Designing a minibinder against an ADP-ribose pyrophosphatase

The target is an ADP-ribose pyrophosphatase from the TACK group of archaea. Its binding site is a largely nonpolar surface formed by two helices near the C-terminus, the edge of a neighbouring sheet and the adjoining loops. The binder has 66 residues and three helices. Nothing here has been tested at the bench: both the structures and the effects on binding are computed.

Target sequence: MELVRSEHIFSGRIFSVRRDVLRTPGGEIVRDVVEHPGAVAFLPELPDGSVVLVEQYRHAIGGKLLEAPAGTLEPGESPEECARRELVEETGYEPGDLEYLGEVFLAPGYSTERIRLYRIKVSVRGEPRPEPDEDITVIRMPFEELLARASSGEIRDAKTVALALMVAARRGLLGQRSGANLKP

Starting binder: GEDDERVRQIAREMYEALERASPEDKVEILQAFLQRYMGNGSPREDEIFMRAMRAAIAEILRRQRQ

Co-folded model of the target and the binder:
């Protein structure tokens, strides 16, 4: 495909839309692209191995959704700066060590949104500072409970299911067999 | 159905790749599966991969209970 032209269509609070015309062997086609500045999502981990999620209202879904904490990058902000800021704002936990786990595209068929994934060690909780228009509940749970709720389909958020699986891998839970703890 | 078989096949392939990999490599392997199966412009394909991830997590839990 070859880009013929691109036109700005809409600027919103969080994203913009451009309309691209592409040349293909079959003729010209139109692709509308949601331009997004990028995001982070992360799994806060307590010393006892439990994890922190949030439940928040998502207007696009028409209800509350249980998710790993996440946020959109601000201008000039690195993903790590964003993850530390969003952790404090949404949960009140102070960030310790961050570990980058990778990235995903949530809907690359029409959106540029790239989400960088982290786990973050936490141990001390201060006061959450959510944006005035946010309704966020902080939920602490054992990691096994997160895995159970992800596997059952109760967790409907794709980035949160991916984070659960990636953290399980980092904890060495994938590929373990009965008797693995019997190593010499 | 056909989608169910694809889910099981992807989940098995992913879990087996992770099982053989060193602990250091497991996250990169998961990232490779995400890149291969997510975001090809098909909501049906995305849902199939979501189900495969859930199946892999279910297998982790099953093995943990021994």
């Amino acid at each position: 495909m070859e880009l013929v032209r691109s036109e700005h269509i809409f600027s919103g609070r969080i994203f913009s839309v451009r309309r691209d015309v592409l040349r293909t062997p079959g003729g010209e086609i139109v692709r509308d692209v949601v331009e997004h500045p990028g995001a982070v999502a992360f799994l806060p981990e307590l010393p006892d191995g439990s994890v922190v999620l949030v439940e928040q209202y998502r207007h696009a879904i028409g209800g509350k959704l249980l998710e790993a904490p996440a946020g959109t990058l601000e201008p000039g902000e690195s993903p790590e700066e964003c993850a530390r800021r969003e952790l404090v704002e949404e949960t009140g936990y102070e960030p310790g060590d961050l570990e980058y786990l990778g990235e995903v595209f949530l809907a690359p068929g029409y959106s540029t949104e790239r989400i960088r994934l982290y786990r973050i060690k936490v141990s001390v909780r201060g006061e959450p500072r959510p944006e005035p228009d946010e309704d966020i509940t902080v939920i602490r749970m054992p990691f096994e409970e997160l895995l159970a709720r992800a596997s059952s389909g109760e967790i409907r958020d794709a980035k949160t299911v991916a984070l659960a699986l990636m953290v399980a891998a980092r904890r060495g839970l994938l590929g373990q067999r009965s008797g693995a703890n019997l190593k010499p | 159905g056909e989608d169910d078989e694809r889910v099981r096949q992807i989940a098995r392939e992913m879990y087996e790749a992770l099982e053989r990999a060193s602990p250091e490599d497991k996250v990169e392997i998961l990232q490779a599966f995400l890149q291969r199966y997510m975001g090809n412009g098909s909501p049906r394909e995305d849902e199939i991969f979501m189900r495969a991830m859930r199946a892999a997590i279910a297998e982790i839990l099953r093995r943990q209970r021994q």

Residues are numbered along each chain, so positions up to 66 below belong to the binder, and those above 100 to the target. Each candidate is made from the running best, initially the starting binder, and is compared with it.

Candidate 1 changes Tyr15 to Ile and Ala58 to Val. Tyr15, in the first helix, rests on the target's Leu174, while Ala58, in the third, grazes Ser151. Predicted binding is greatly reduced, and no reliable complex emerges. Both new residues are β-branched and may suit a helix less well, but their effects cannot be separated.

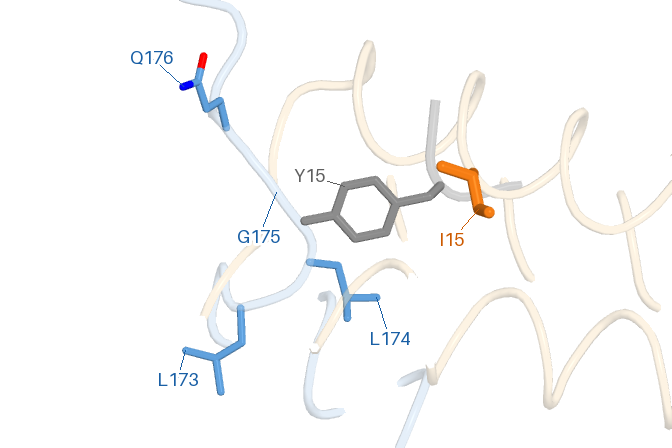
Tyr15 to Ile beside target residues Leu173 to Gln176, with the old side chain gray, the new one orange and the target's residues blue. These views use one predicted model apiece and draw its polar contacts as dashes; the text follows the consensus of the predictions, so the two can differ.

Candidate 2 changes Leu18 to Tyr, at another first-helix position that lies against Leu174. The replacement is expected to reduce affinity sharply. The binder has no dependable placement, perhaps because a rigid phenol ring cannot fit the space that leucine fills.

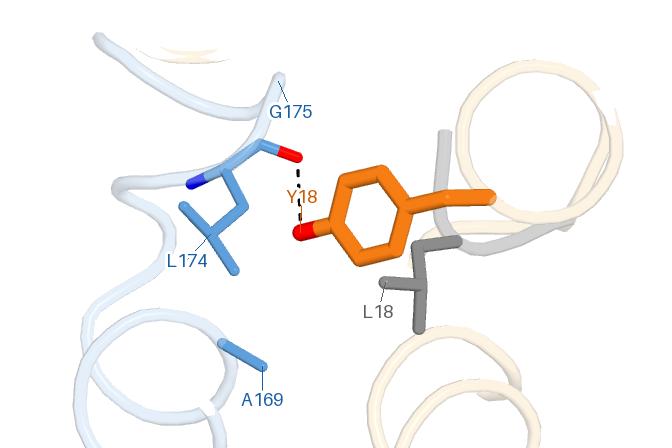
Leu18 to Tyr, with target residues Ala169, Leu174 and Gly175.

Candidate 3 changes Met38 to Phe in the loop after the second helix, where methionine makes no lasting contact with the target. Predicted binding is improved, and this becomes the running best. Phe38 settles against Ala158. Alanine's small side chain leaves room above it, and the ring probably covers this nonpolar patch more steadily than flexible methionine can.

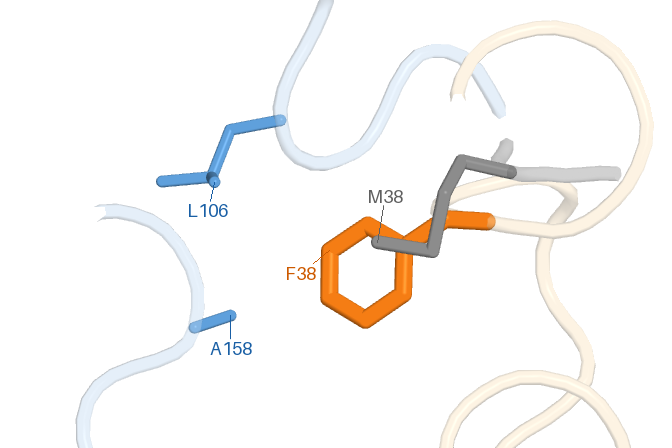
Met38 to Phe, with target residues Leu106 and Ala158.

Candidate 4 again changes Leu18 to Tyr at the Leu174 contact, now with Phe38 present. Predicted binding falls steeply, once more without a credible complex. The same result in two backgrounds suggests a problem local to position 18.

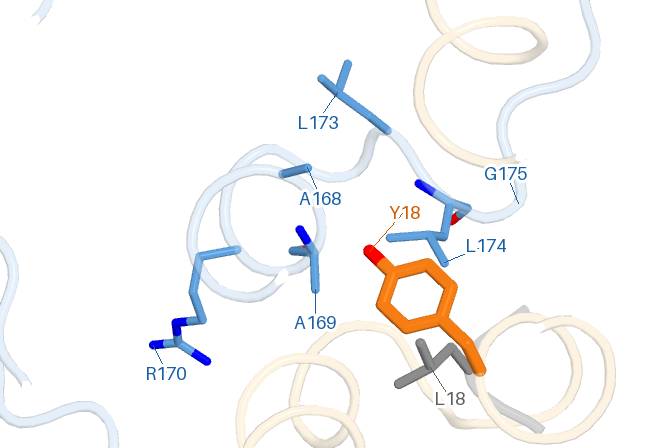
Leu18 to Tyr laid onto the earlier design's pose, with target residues Ala168 to Arg170 and Leu173 to Gly175.

Candidate 5 changes Phe38 to Gln, replacing the ring that lies on Ala158. A large loss of affinity is expected. Gln38 instead contacts Phe105 and hydrogen-bonds to its backbone. Elsewhere, Tyr15 gains a hydrogen bond to Gly175, and Met14 leaves Leu165. Since neither methionine nor glutamine holds Ala158, covering that patch seems more valuable than the new polar contacts.

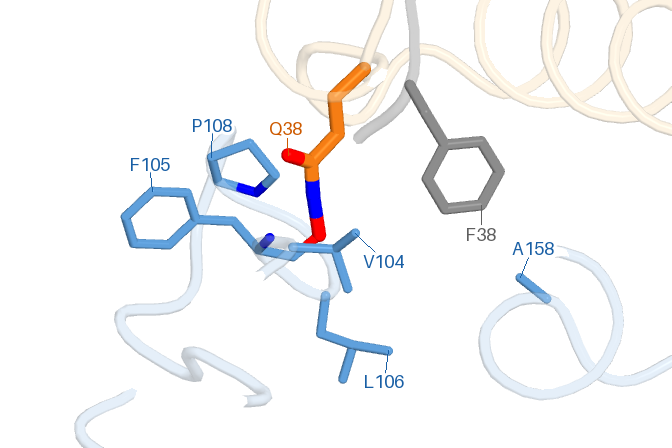
Phe38 to Gln, with target residues Val104, Phe105, Leu106, Pro108 and Ala158.

Candidate 6 changes Met53 to Val in the third helix, where methionine spans Val161, Ala162 and Leu165. Predicted binding is much reduced. Valine only brushes Val161 and Leu165, while Met14 loses Leu165 and Met50 loses Ala158. The shorter side chain probably leaves a gap in the middle of the interface.

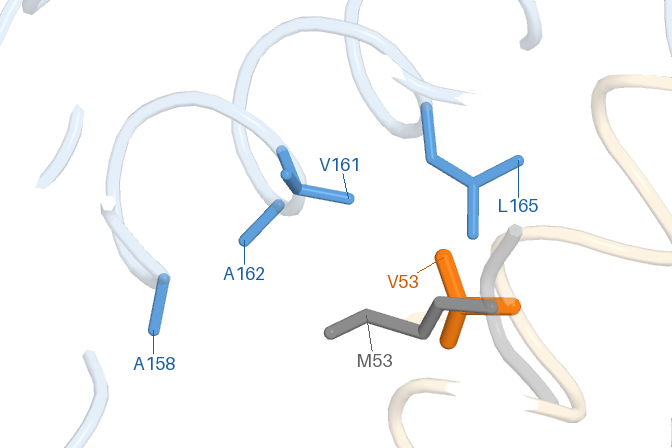
Met53 to Val, with target residues Ala158, Val161, Ala162 and Leu165.

Candidate 7 changes Met14 to Leu and Met50 to Tyr. Met14 touches Leu165, and Met50 lies on Ala158 and Val161. Together the replacements are expected to reduce affinity severely. No trustworthy pose is available to explain this; crowding by the tyrosine is possible, but either change could be responsible.

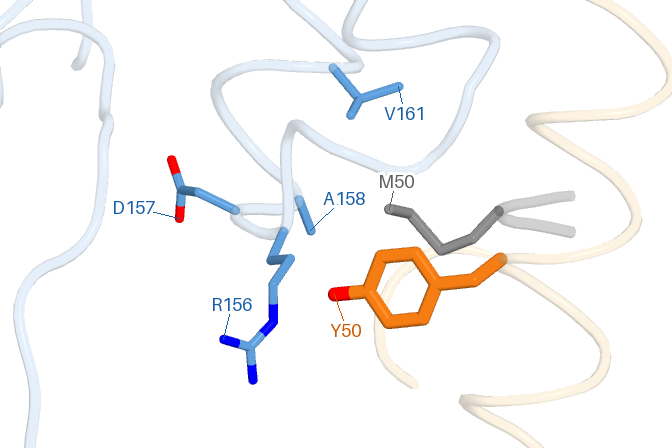
Met50 to Tyr, with target residues Arg156, Asp157, Ala158 and Val161.

Candidate 8 changes Ile60 to Met, Gln64 to Val and Gln66 to Ala. Ile60 sits against Leu173 and Leu174, while the glutamines skim Leu173 and Ser178, respectively. Predicted binding drops substantially. Met60 reaches additionally to Leu147 and Ala168, Val64 remains marginal, and Ala66 has no stable partner. Met14 loses Leu165, and Leu61 loses Glu144. These mixed changes give no clear explanation.

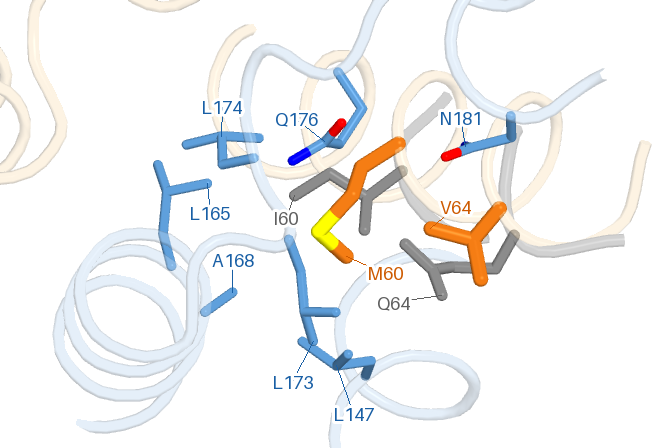
Ile60 to Met and Gln64 to Val, with target residues including Leu147, Ala168, Leu173, Leu174 and Asn181.

Candidate 9 changes Gln35 to Phe, Ala58 to Leu and Gln66 to Arg. Gln35 has no consistent target contact, and the other two just reach Ser151 and Ser178, respectively. Predicted binding is strongly reduced, and the binder's position becomes uncertain. As in candidate 1, position 58 is enlarged, but neither case tests that change alone.

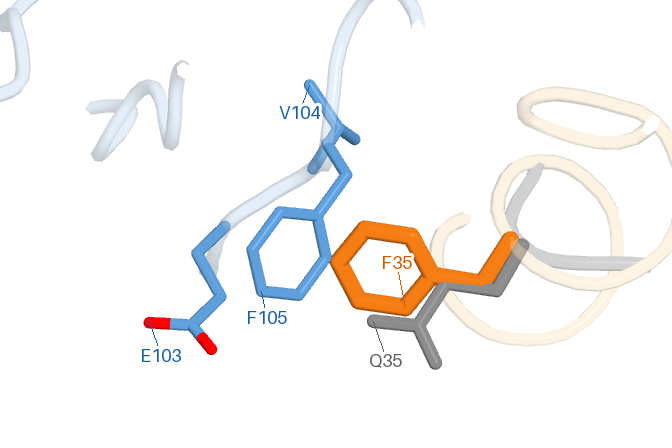
Gln35 to Phe laid onto the earlier design's pose, with target residues Glu103, Val104 and Phe105.

Candidate 10 changes Leu34 to Ile, Met50 to Leu and Arg54 to Gln. Leu34 contacts Val104 and Ala162, and Met50 contacts Ala158 and Val161. Arg54 lies along Ser151 and Gly153, hydrogen-bonding to the backbone of Ala150 and Ile155. The combination is expected to enhance affinity, and all three replacements enter the running best. Ile34 retains only Val104, while Leu50 adds Arg156. Gln54 keeps both hydrogen bonds and now rests on Ala150 and Val161, so these bonds need no positive charge. The Met14–Leu165 and Leu61–Glu144 contacts lapse here too, suggesting that neither is essential. Less flexible side chains may help, though no single replacement can be credited.

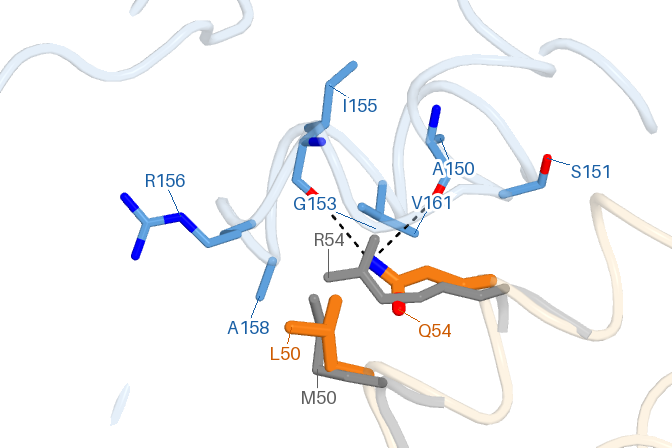
Arg54 to Gln and Met50 to Leu, with target residues including Ala150, Ile155, Arg156, Ala158 and Val161.

Candidate 11 changes Gln31 to Leu and Asn40 to His. Gln31, in the second helix, lies on Gly102 and bonds to the backbone of Glu103; Asn40, in the loop, has no regular partner. Predicted binding improves, and both replacements are carried forward. Leu31 gives up the hydrogen bond but adds Met166, while His40 lightly touches Pro108 and Gly109. Gln35 now contacts Phe105 and bonds to its backbone, although Gln54 loses its bond to Ala150 and Ile60 leaves Leu173. Nonpolar burial between the target's sheet and helix may outweigh these losses, but histidine could also contribute.

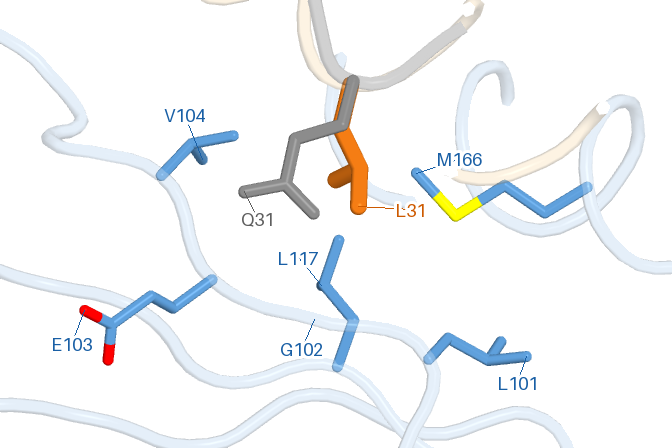
Gln31 to Leu, with target residues Leu101 to Val104, Leu117 and Met166.

Candidate 12 changes Leu50 to Ile, Met53 to Ser and Ile57 to Leu. Leu50 covers Arg156, Ala158 and Val161; Met53 covers Val161, Ala162 and Leu165; and Ile57 covers Leu147, Ser151 and Leu165. Expected affinity is far lower. Ile50 keeps only Ala158, and Ser53 scarcely reaches the target. Leu57 adds Ala150, and Gln54 and Gln64 gain hydrogen bonds, but Tyr15 and Leu18 lose Leu174 and Gln35 loses its bond. The result fits a need for length at position 53 without isolating it.

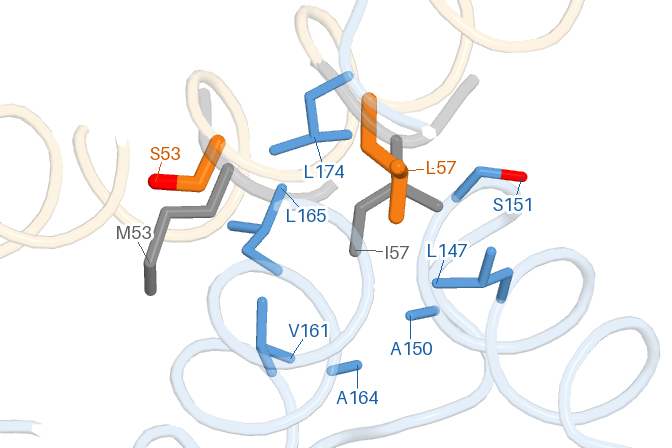
Ile57 to Leu and Met53 to Ser, with target residues including Leu147, Ala150, Ser151, Val161 and Leu165.

Candidate 13 changes Pro23 to Trp at the start of the second helix, where proline grazes Arg170. Predicted binding is essentially unchanged, so proline stays. Trp23 lies against Arg170 and forms hydrogen bonds with it. At this peripheral position, the new interactions may only repay the cost of displacing water.

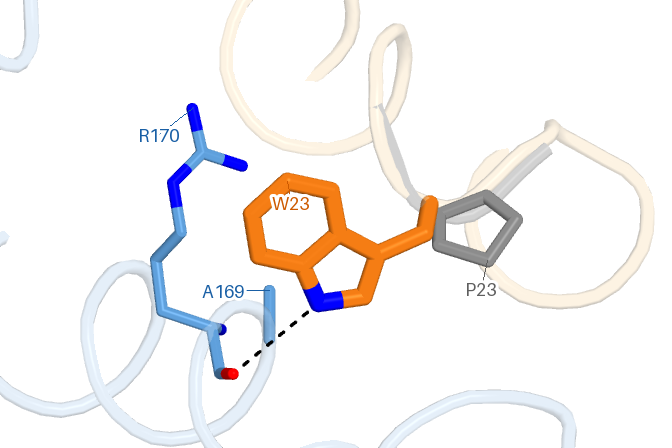
Pro23 to Trp, with target residues Ala169 and Arg170.

Candidate 14 changes Leu30 to Tyr, in the second helix opposite Leu165 and Met166. This is expected to reduce affinity considerably. Tyr30 keeps both contacts and adds Ala162, but Met53 loses Leu165 and Gln35 loses Phe105. The larger ring probably wedges into an already filled space and displaces the contacts around it.

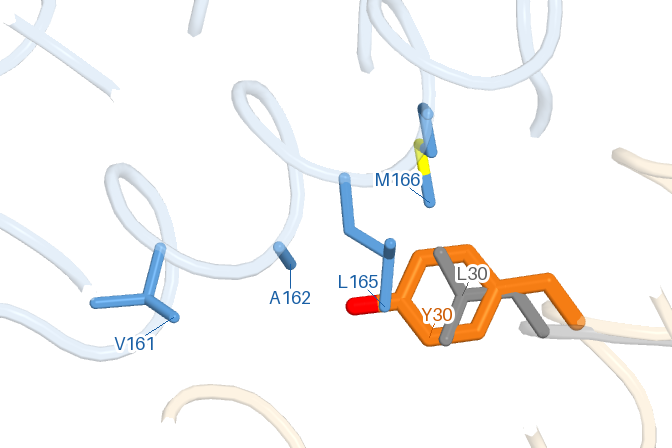
Leu30 to Tyr, with target residues Val161, Ala162, Leu165 and Met166.

Candidate 15 changes Glu19 to Asn, Phe38 to Ala and Ile57 to Tyr. Glu19 touches Gly175, Phe38 covers Ala158, and Ile57 sits among Leu147, Ser151 and Leu165. Predicted binding is heavily reduced, with no convincing pose. Removing the ring at 38 and crowding position 57 are both plausible causes.

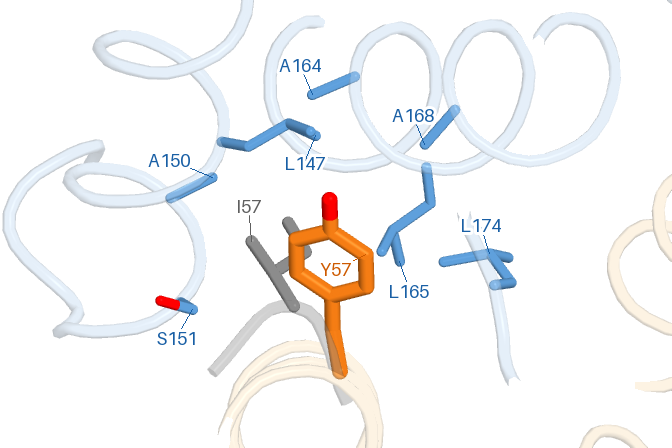
Ile57 to Tyr, with target residues including Leu147, Ser151, Ala164, Leu165 and Ala168.

Candidate 16 changes only Ile57 to Met, at that same contact with Leu147, Ser151 and Leu165. The predicted reduction in binding is large. Met57 retains these partners and adds Ala150, and Gln54 gains Ser151. However, Tyr15 and Leu18 lose Leu174, and Glu19 loses Gly175. The Leu174 contacts also vanish in the candidate carrying Leu57, so isoleucine's shape may help seat the whole binder.

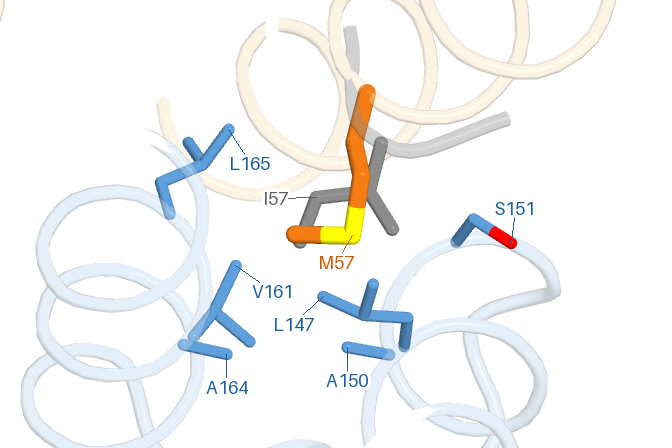
Ile57 to Met, with target residues Leu147, Ala150, Ser151, Val161, Ala164 and Leu165.

Candidate 17 changes Glu24 to Asp, Leu31 to Gln and Ile60 to Met. Glu24 brushes Arg170, Leu31 contacts Gly102 and Met166, and Ile60 rests on Leu174. Predicted binding is reduced. Asp24 has no lasting contact, Gln31 trades Met166 for the bond to Glu103, and Leu61 loses Ala148. Met60 again spreads to Leu147, Ala168 and Leu173. The result is consistent with a preference for leucine at 31, though the other replacements may share the responsibility.

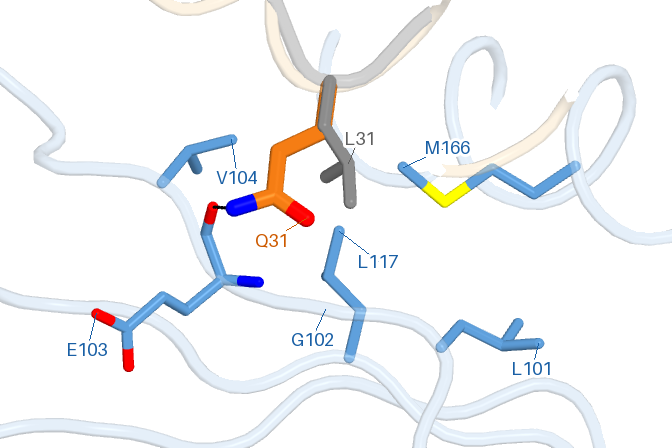
Leu31 to Gln, with target residues Leu101 to Val104, Leu117 and Met166.

The best design overall is candidate 11, which carries Leu31, Ile34, Phe38, His40, Leu50 and Gln54. Its predicted binding is greatly improved over the start, and its interface is modelled with confidence.

Final binder: GEDDERVRQIAREMYEALERASPEDKVEILLAFIQRYFGHGSPREDEIFLRAMQAAIAEILRRQRQ

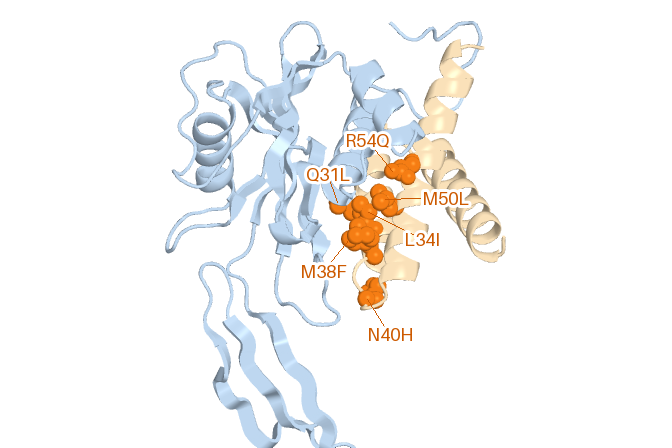
The final complex, with the target pale blue, the binder pale orange and the side chains that differ from the start as orange spheres.

The predictions favor a closely fitted nonpolar core around the target's Val161, Leu165 and Met166: leucine at binder position 30, a long methionine at 53 and isoleucine at 57. They also favor an aromatic ring at 38 over Ala158, and leucine at 18, which holds Leu174 alongside Tyr15, Lys26 and Ile60. Leu31, Ile34, Leu50 and Gln54 are supported only as parts of combinations. Polar side chains fit where target backbone is accessible, as with Lys26 at Leu174, Gln35 at Phe105 and Gln54 at Ile155. The changes to avoid are tyrosine at 18 or 30, a short side chain at 53, glutamine at 38 and methionine at 57. Throughout, a residue's extra contacts count for little in the predictions when they come at the expense of the fit elsewhere.